Sixteen Steps on a Small Binder for TusB: Questions and AnswersQ: What are the target and the starting binder?

A: The target is TusB, a subunit of the sulfur transfer complex, from Actinobacillus delphinicola; the chain shown may be one domain of it.

Target sequence: MLYTFSQSQYDLAEMTKIWQNLTEQDVVLFWQNGVNFLVKNLTHFRPNLCQVCVLKNDVEARGFMPYFLKDKAIRIVTMDECVTLTEHYHPQLAF

The binder is a minibinder of 68 residues.

Starting binder sequence: MILIVILIDIGEYYFLILIDENGKQIALYPRKKKDVSPEFVKEILKNYSDKEIEVIPKKNEFIVKIKN

A model of the two together, with the target as the first chain:
């Protein structure tokens, strides 16, 4: 399944429940304002069984590249890679 | 239930935003503009409903109706 996060704020307890149920067959993608949430919570929400991705366009537009260049566990993806993710991981569940 | 798919123009791509009856964003799909069609929209909507649907193209959106 593809989990996408586009808001800057989420309930941490709900996010923790989502994170605990992720499997190696899932992918997590933060885009739009969702990159703001992940930047604020990088130490809390770590990749484990599945990839955690951020859209490069949104990271660059917000000046967050330094945070994600330091954190090699988070995958910085292009728009074309996002297209591929949405083709291979389904259904999408957007938050 | 998905009622509308909104197209946001971001240059080479559209973002297709699937919106439910409550106005909530259910999914976002980036696609190259040349790959966006009513048929493509029908295919992605199969992931969200088993019901037979009709997809009606408009200027900047697709309207989704359930066939009875």
């Amino acid at each position: 399944m593809l989990y996408t996060f586009s808001q800057s704020q989420y309930d941490l307890a709900e996010m923790t429940k989502i994170w605990q149920n992720l499997t190696e067959q899932d992918v997590v993608l933060f885009w739009q304002n969702g990159v703001n949430f992940l930047v604020k919570n990088l130490t809390h929400f770590r990749p484990n069984l599945c990839q955690v991705c951020v859209l490069k366009n949104d990271v660059e537009a917000r000046g967050f590249m330094p945070y994600f260049l330091k954190d090699k566990a988070i995958r910085i993806v292009t728009m074309d890679e996002c297209v591929t993710l949405t083709e291979h991981y389904h259904p999408q569940l957007a938050f | 239930m998905i009622l509308i798919v909104i197209l946001i123009d971001i240059g080479e791509y559209y973002f297709l935003i699937l919106i439910d009856e409550n106005g909530k964003q259910i999914a976002l799909y980036p696609r190259k503009k040349k790959d966006v069609s009513p048929e493509f929209v029908k295919e992605i909507l199969k992931n969200y409903s088993d019901k037979e649907i009709e997809v009606i193209p408009k200027k900047n959106e697709f309207i989704v109706k359930i066939k009875n």

Q: Where does the binder sit, and how is that known?

A: It sits against helical target residues M79, D80, C82, V83 and T86, strand residues Q92 and A94, and W31 in a loop. Most of the binder's contacts come from two strands, one holding Y13 and F15, the other I26 to R31. Its Y48, on a helix, also reaches the target. All structures and rankings here are a model's predictions; no assay has tested whether anything binds. Each step is compared with the template, the best-ranked design so far.

Q: What does F to M at position 15 do?

A: F15 is on a binder strand, with its ring against the target's W31 and M79. The change ranks better, so M15 joins the template. M15 keeps W31 but gives up M79, and binder I10 leaves M79 too. On the helix, binder N47 now meets the target's H90, with a hydrogen bond, and Y48 meets P91. Perhaps the slimmer, more flexible methionine lets the binder settle slightly differently.

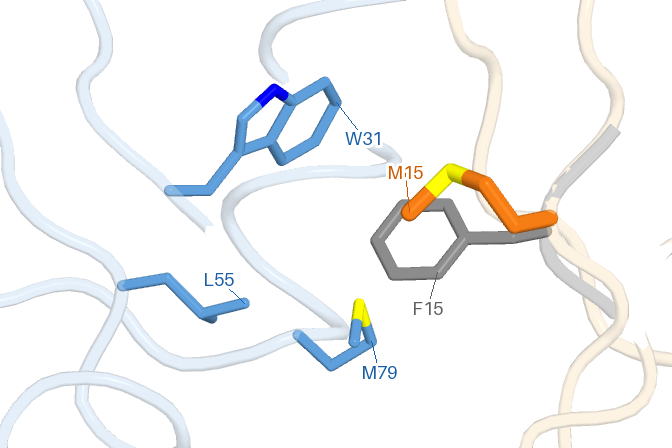
F15M beside target residues W31, L55 and M79, with the old side chain in gray, the new one in orange and the target's residues in blue. In every panel, a dashed line is a polar contact in that particular model; the text counts only contacts that most of the models share.

Q: P30 lies at the center of the strand contact, touching the target's W31, M79, C82 and V83. What happens with P to W at position 30?

A: It ranks far worse, and the template keeps its proline. The model cannot settle on a placement for the tryptophan. A likely reason is size: the proline is compact, and a much larger side chain may not fit among those four residues.

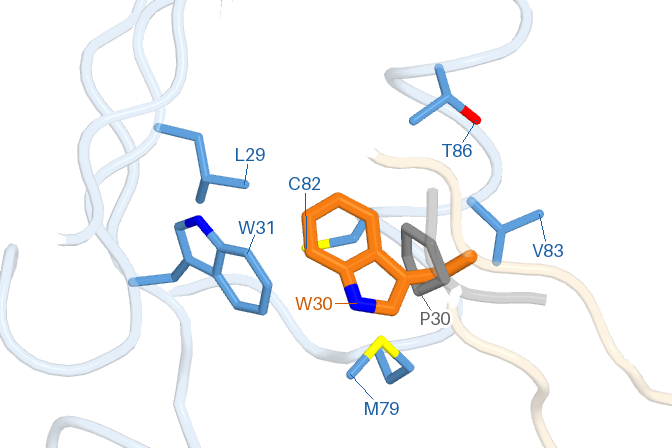
P30W beside target residues L29, W31, M79, C82, V83 and T86.

Q: What if two changes arrive together, M to F at position 15 and K to E at position 32?

A: In the template, M15 rests on the target's W31, and K32 only grazes the target's D80. The pair ranks far worse and is dropped. F15 regains M79, as does I10, but E32 puts a negative charge near the negative D80, and Y13 loses its hydrogen bond to D80. Repulsion between like charges may contribute, though the pair does not show how much each change costs.

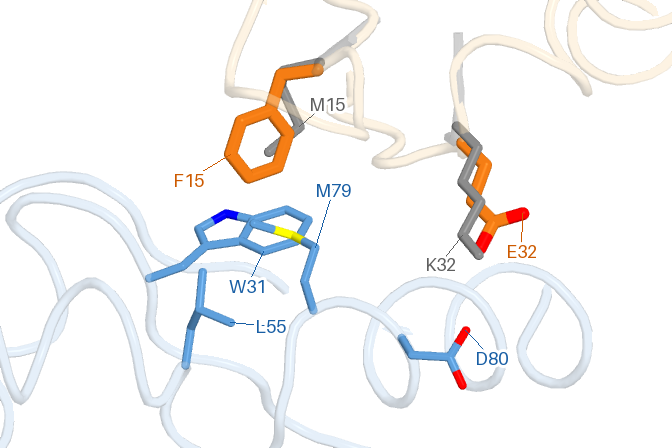
M15F and K32E beside target residues W31, L55, M79 and D80.

Q: Would a smaller greasy side chain than tryptophan suit position 30, as in P to L?

A: The proline being replaced still covers W31, M79, C82 and V83 of the target. Leucine is expected to hurt badly as well, so P30 stays. Again the model finds no reliable position for the new side chain. Leucine is oily like proline, so greasiness alone does not seem to be enough; proline's compact, rigid shape may be what matters.

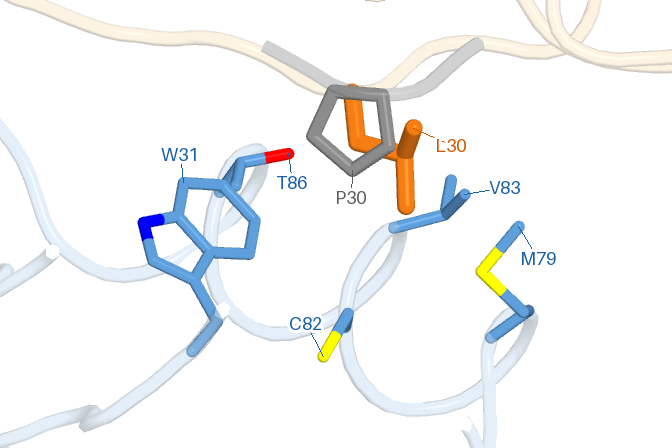
P30L beside target residues W31, M79, C82, V83 and T86.

Q: How much does the lysine at position 32 matter, if K to G removes its side chain?

A: K32 has only a marginal contact with the target's D80. Without it the design ranks about level, and the template is unchanged. G32 has no lasting contact with the target, and N47 loses its hydrogen bond to H90. The lysine probably adds little because it was hardly engaged.

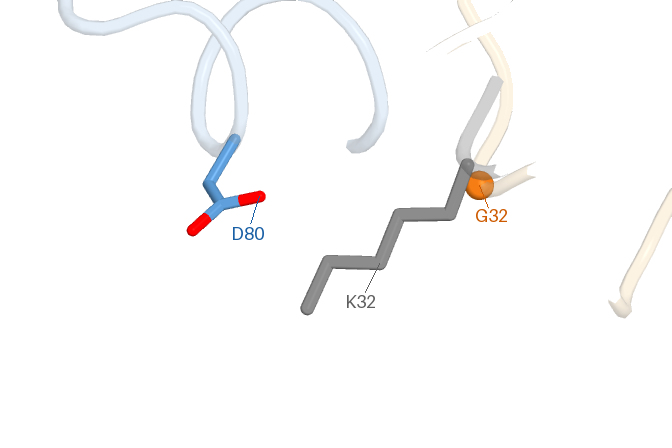
K32G beside target residue D80.

Q: A27 is a small residue on the binder's strand, resting against the target's Q92. What does A to Y at position 27 do?

A: The change ranks far worse, and alanine remains. The tyrosine has no dependable placement in the model. It is far bulkier than alanine, so crowding is the likely trouble.

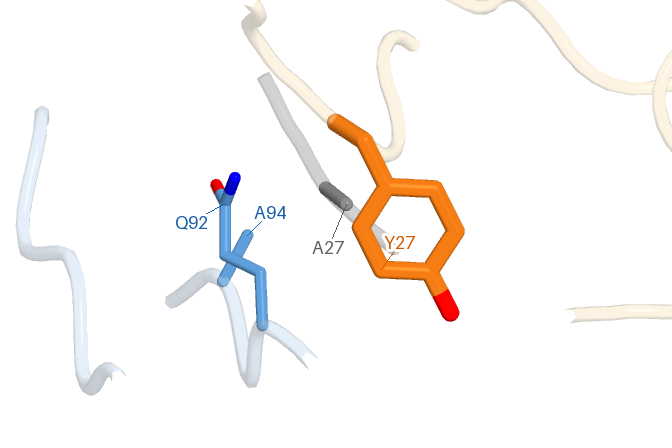
A27Y beside target residues Q92 and A94.

Q: I26 pairs with the target's A94, backbone to backbone. Does I to V at position 26 disturb that?

A: The ranking hardly moves, and the template keeps isoleucine. V26 makes the same backbone hydrogen bond to A94. That fits a contact made by the backbone, with two similar oily side chains being interchangeable.

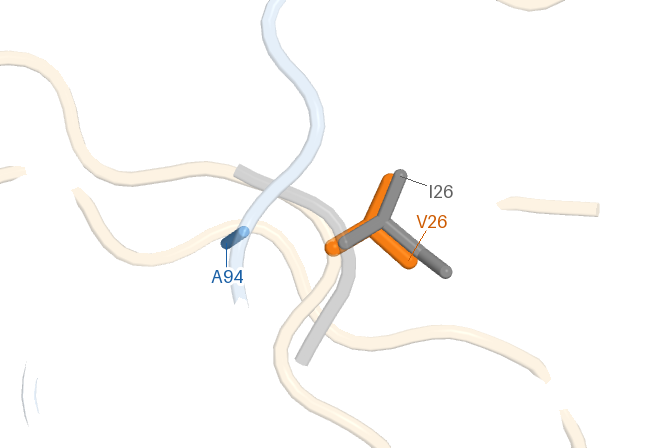
I26V beside target residue A94.

Q: What follows from M to F at position 15 together with R to E at position 31?

A: M15 touches the target's W31, while R31 lies against V83 and hydrogen-bonds to T86. The double change ranks far worse and goes no further. Neither new side chain can be placed with confidence. E31 swaps a positive charge for a negative one, near a target helix that carries the acidic E87, which may be unfavorable; still, the two changes cannot be separated here.

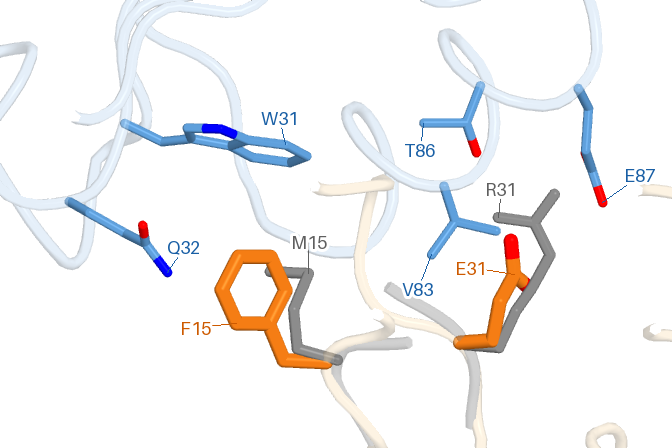
M15F and R31E, laid onto the earlier design's pose, beside target residues W31, Q32, V83, T86 and E87.

Q: L28 covers the target's W31, and its backbone hydrogen-bonds to Q92. Does L to Y at position 28 alter the outlook?

A: It ranks about equal, so the template stands. Y28 still covers W31, keeps the backbone bond to Q92 and also reaches A94. The extra contact brings no predicted gain. This position seems to tolerate a larger, aromatic side chain.

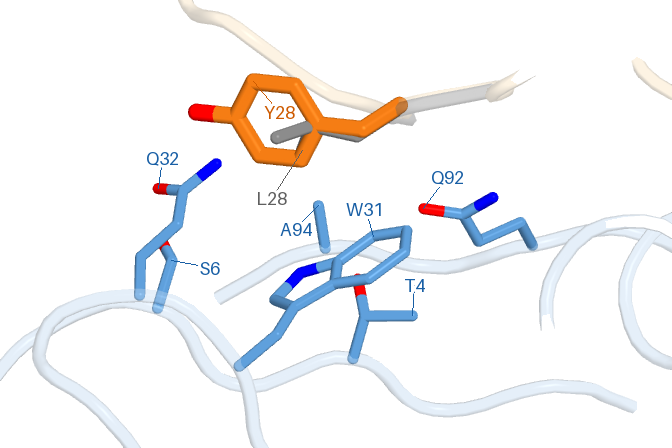
L28Y beside target residues T4, S6, W31, Q32, Q92 and A94.

Q: What about R to W at position 31, where the arginine contacts V83 and hydrogen-bonds to T86 on the target?

A: This is expected to hurt badly, and R31 is kept. The binder's new tryptophan has no trustworthy position. It lacks arginine's positive charge and much of its hydrogen-bonding ability, a plausible cause of the drop.

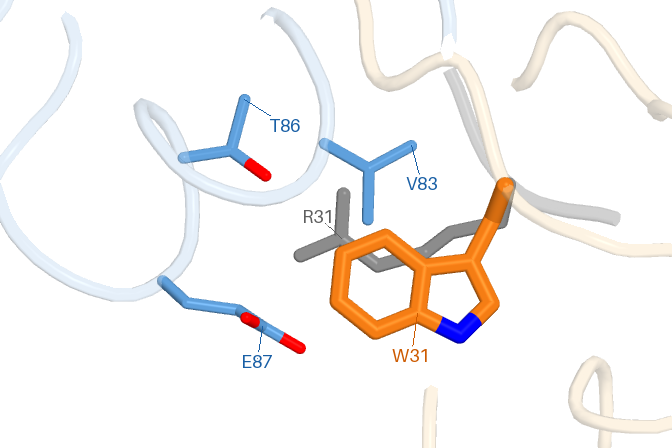
R31W beside target residues V83, T86 and E87.

Q: Y29 lays its ring against the target's T86. What does Y to S at position 29 change?

A: The design ranks far worse, and the tyrosine stays. S29 makes only faint contact with T86 and Q92. Nearby, R31 leaves V83 and N47 loses its bond to H90, though I10 returns to M79. Serine is probably too small to replace the tyrosine's broad aromatic surface.

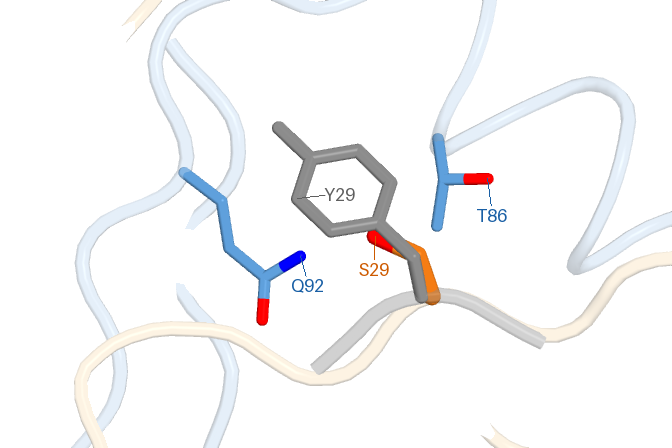
Y29S beside target residues T86 and Q92.

Q: Q25 sits in a binder loop and just brushes the target's A94. What comes of Q to K at position 25?

A: It ranks better, and K25 is carried forward. The lysine forms a hydrogen bond to the target's S6, a residue the glutamine did not engage. Its long, polar side chain suits such a partner, and the new bond may account for the gain.

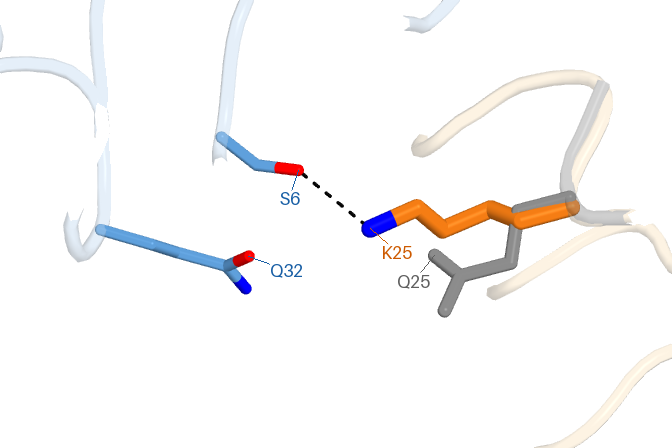
Q25K beside target residues S6 and Q32.

Q: What do L to D at position 28 and F to I at position 40 do together?

A: L28 rests on the target's W31 and has a backbone bond to Q92; F40, on the binder's helix, has no steady contact with the target. The pair ranks better, and both changes enter the template. D28 keeps both of L28's contacts, and I40 still touches nothing on the target. Around them, the side chain of Y29 gains a hydrogen bond to the backbone of Q92, and P30 reaches T86, while R31 leaves V83 and N47 loses its bond to H90. The contacts do not show which change earns the gain.

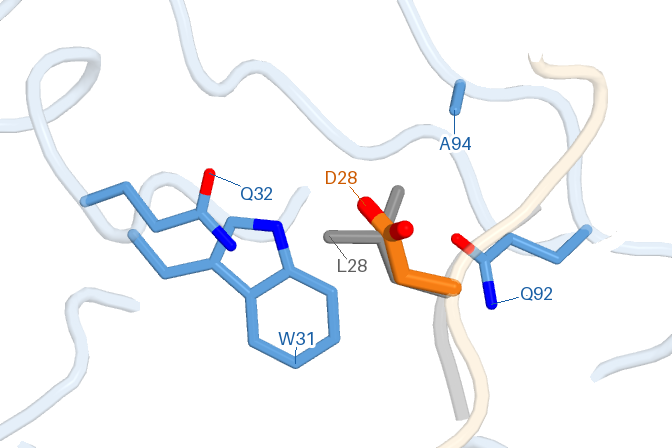
L28D beside target residues W31, Q32, Q92 and A94.

Q: Y29 now touches both T86 and Q92 on the target and bonds to the backbone of Q92. Can Y to N at position 29 stand in for it?

A: It ranks worse, so the tyrosine remains. N29 does hydrogen-bond to Q92, but its contact with T86 is gone, and N47 no longer touches P91. One polar bond apparently does not make up for the lost aromatic ring.

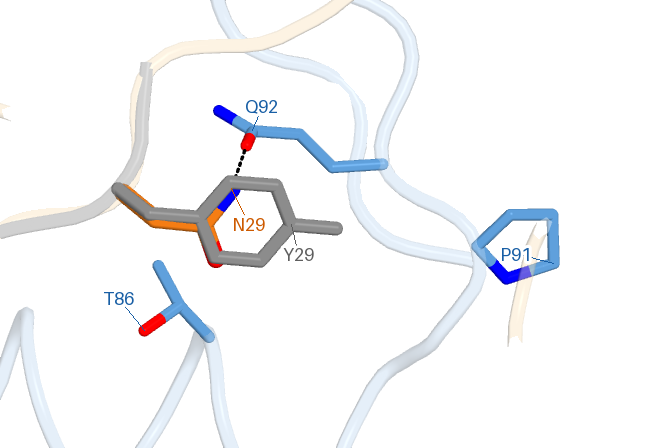
Y29N beside target residues T86, P91 and Q92.

Q: And Y to F at position 13 along with Y to D at position 29?

A: Y13 rests on M79 and V83 of the target and hydrogen-bonds to D80; Y29 holds T86 and Q92. The pair ranks far worse and is set aside, with neither new side chain confidently placed. F13 lacks the hydroxyl that can bond to D80, and D29 lacks an aromatic ring. Either loss could matter, and this step does not divide the blame.

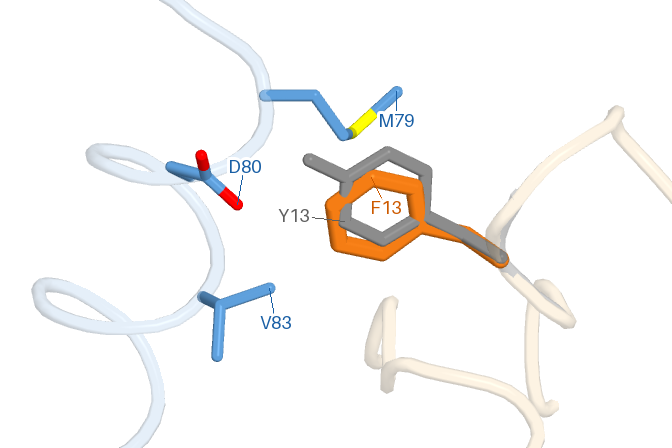
Y13F, laid onto the earlier design's pose, beside target residues M79, D80 and V83.

Q: What does D to L at position 28 reveal, with I40 left in place?

A: D28 lies against the target's W31, with its backbone bonded to Q92. Putting leucine back leaves the ranking about the same, and the template keeps D28. L28 makes the same two contacts; N47 regains its bond to H90, while Y29 loses its bond to the backbone of Q92. Aspartate therefore does not seem essential to the earlier gain, which may owe something to I40, though that change was never tried alone.

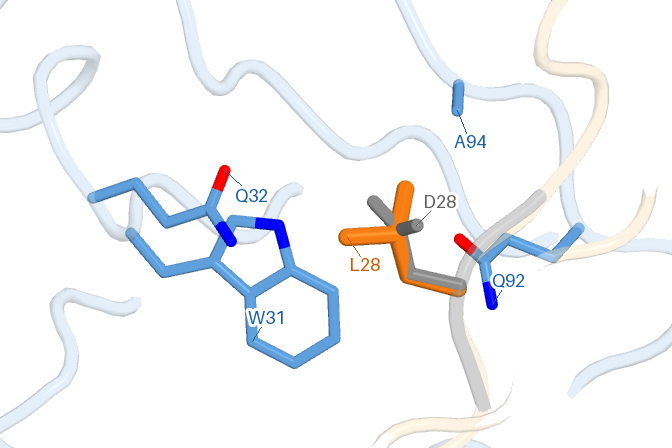
D28L beside target residues W31, Q32, Q92 and A94.

Q: Which design ranks best overall?

A: It is the template carrying M15, K25, D28 and I40, and it is predicted to rank far better than the starting binder.

Final binder sequence: MILIVILIDIGEYYMLILIDENGKKIADYPRKKKDVSPEIVKEILKNYSDKEIEVIPKKNEFIVKIKN

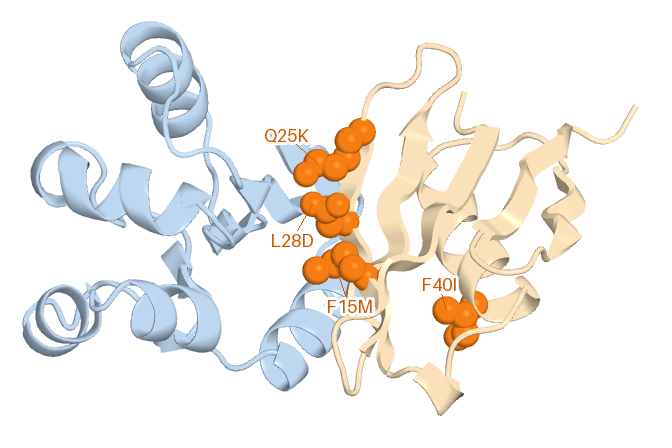
The whole final complex, with the target in pale blue, the binder in pale orange and the side chains that differ from the start as orange spheres.

Q: What does this target want from a binder?

A: The predictions favor a strand that pairs with the target's Q92 and A94 while its side chains cover W31 and the helix from M79 to T86. At position 30, keep the compact proline; both larger replacements rank far worse. At 29, keep tyrosine, since serine and asparagine each fall short alone. At 31, keep arginine: tryptophan fails alone, and glutamate fails in a pair. At 27, stay small, as tyrosine there ranks far worse.

Position 15 favors methionine over phenylalanine against W31. Position 25 favors a lysine that can reach S6. Y13 is worth keeping for its contacts with M79, V83 and D80, though its one replacement was tested only alongside another change. Positions 26, 28 and 32 are more forgiving: valine serves as well as isoleucine at 26, leucine, tyrosine and aspartate all keep the W31 contact at 28, and glycine can replace lysine at 32. Avoid bulk at 27 and 30, and be wary of negative charge at 31 and 32, where glutamate ranks far worse, though only in pairs with a change at 15.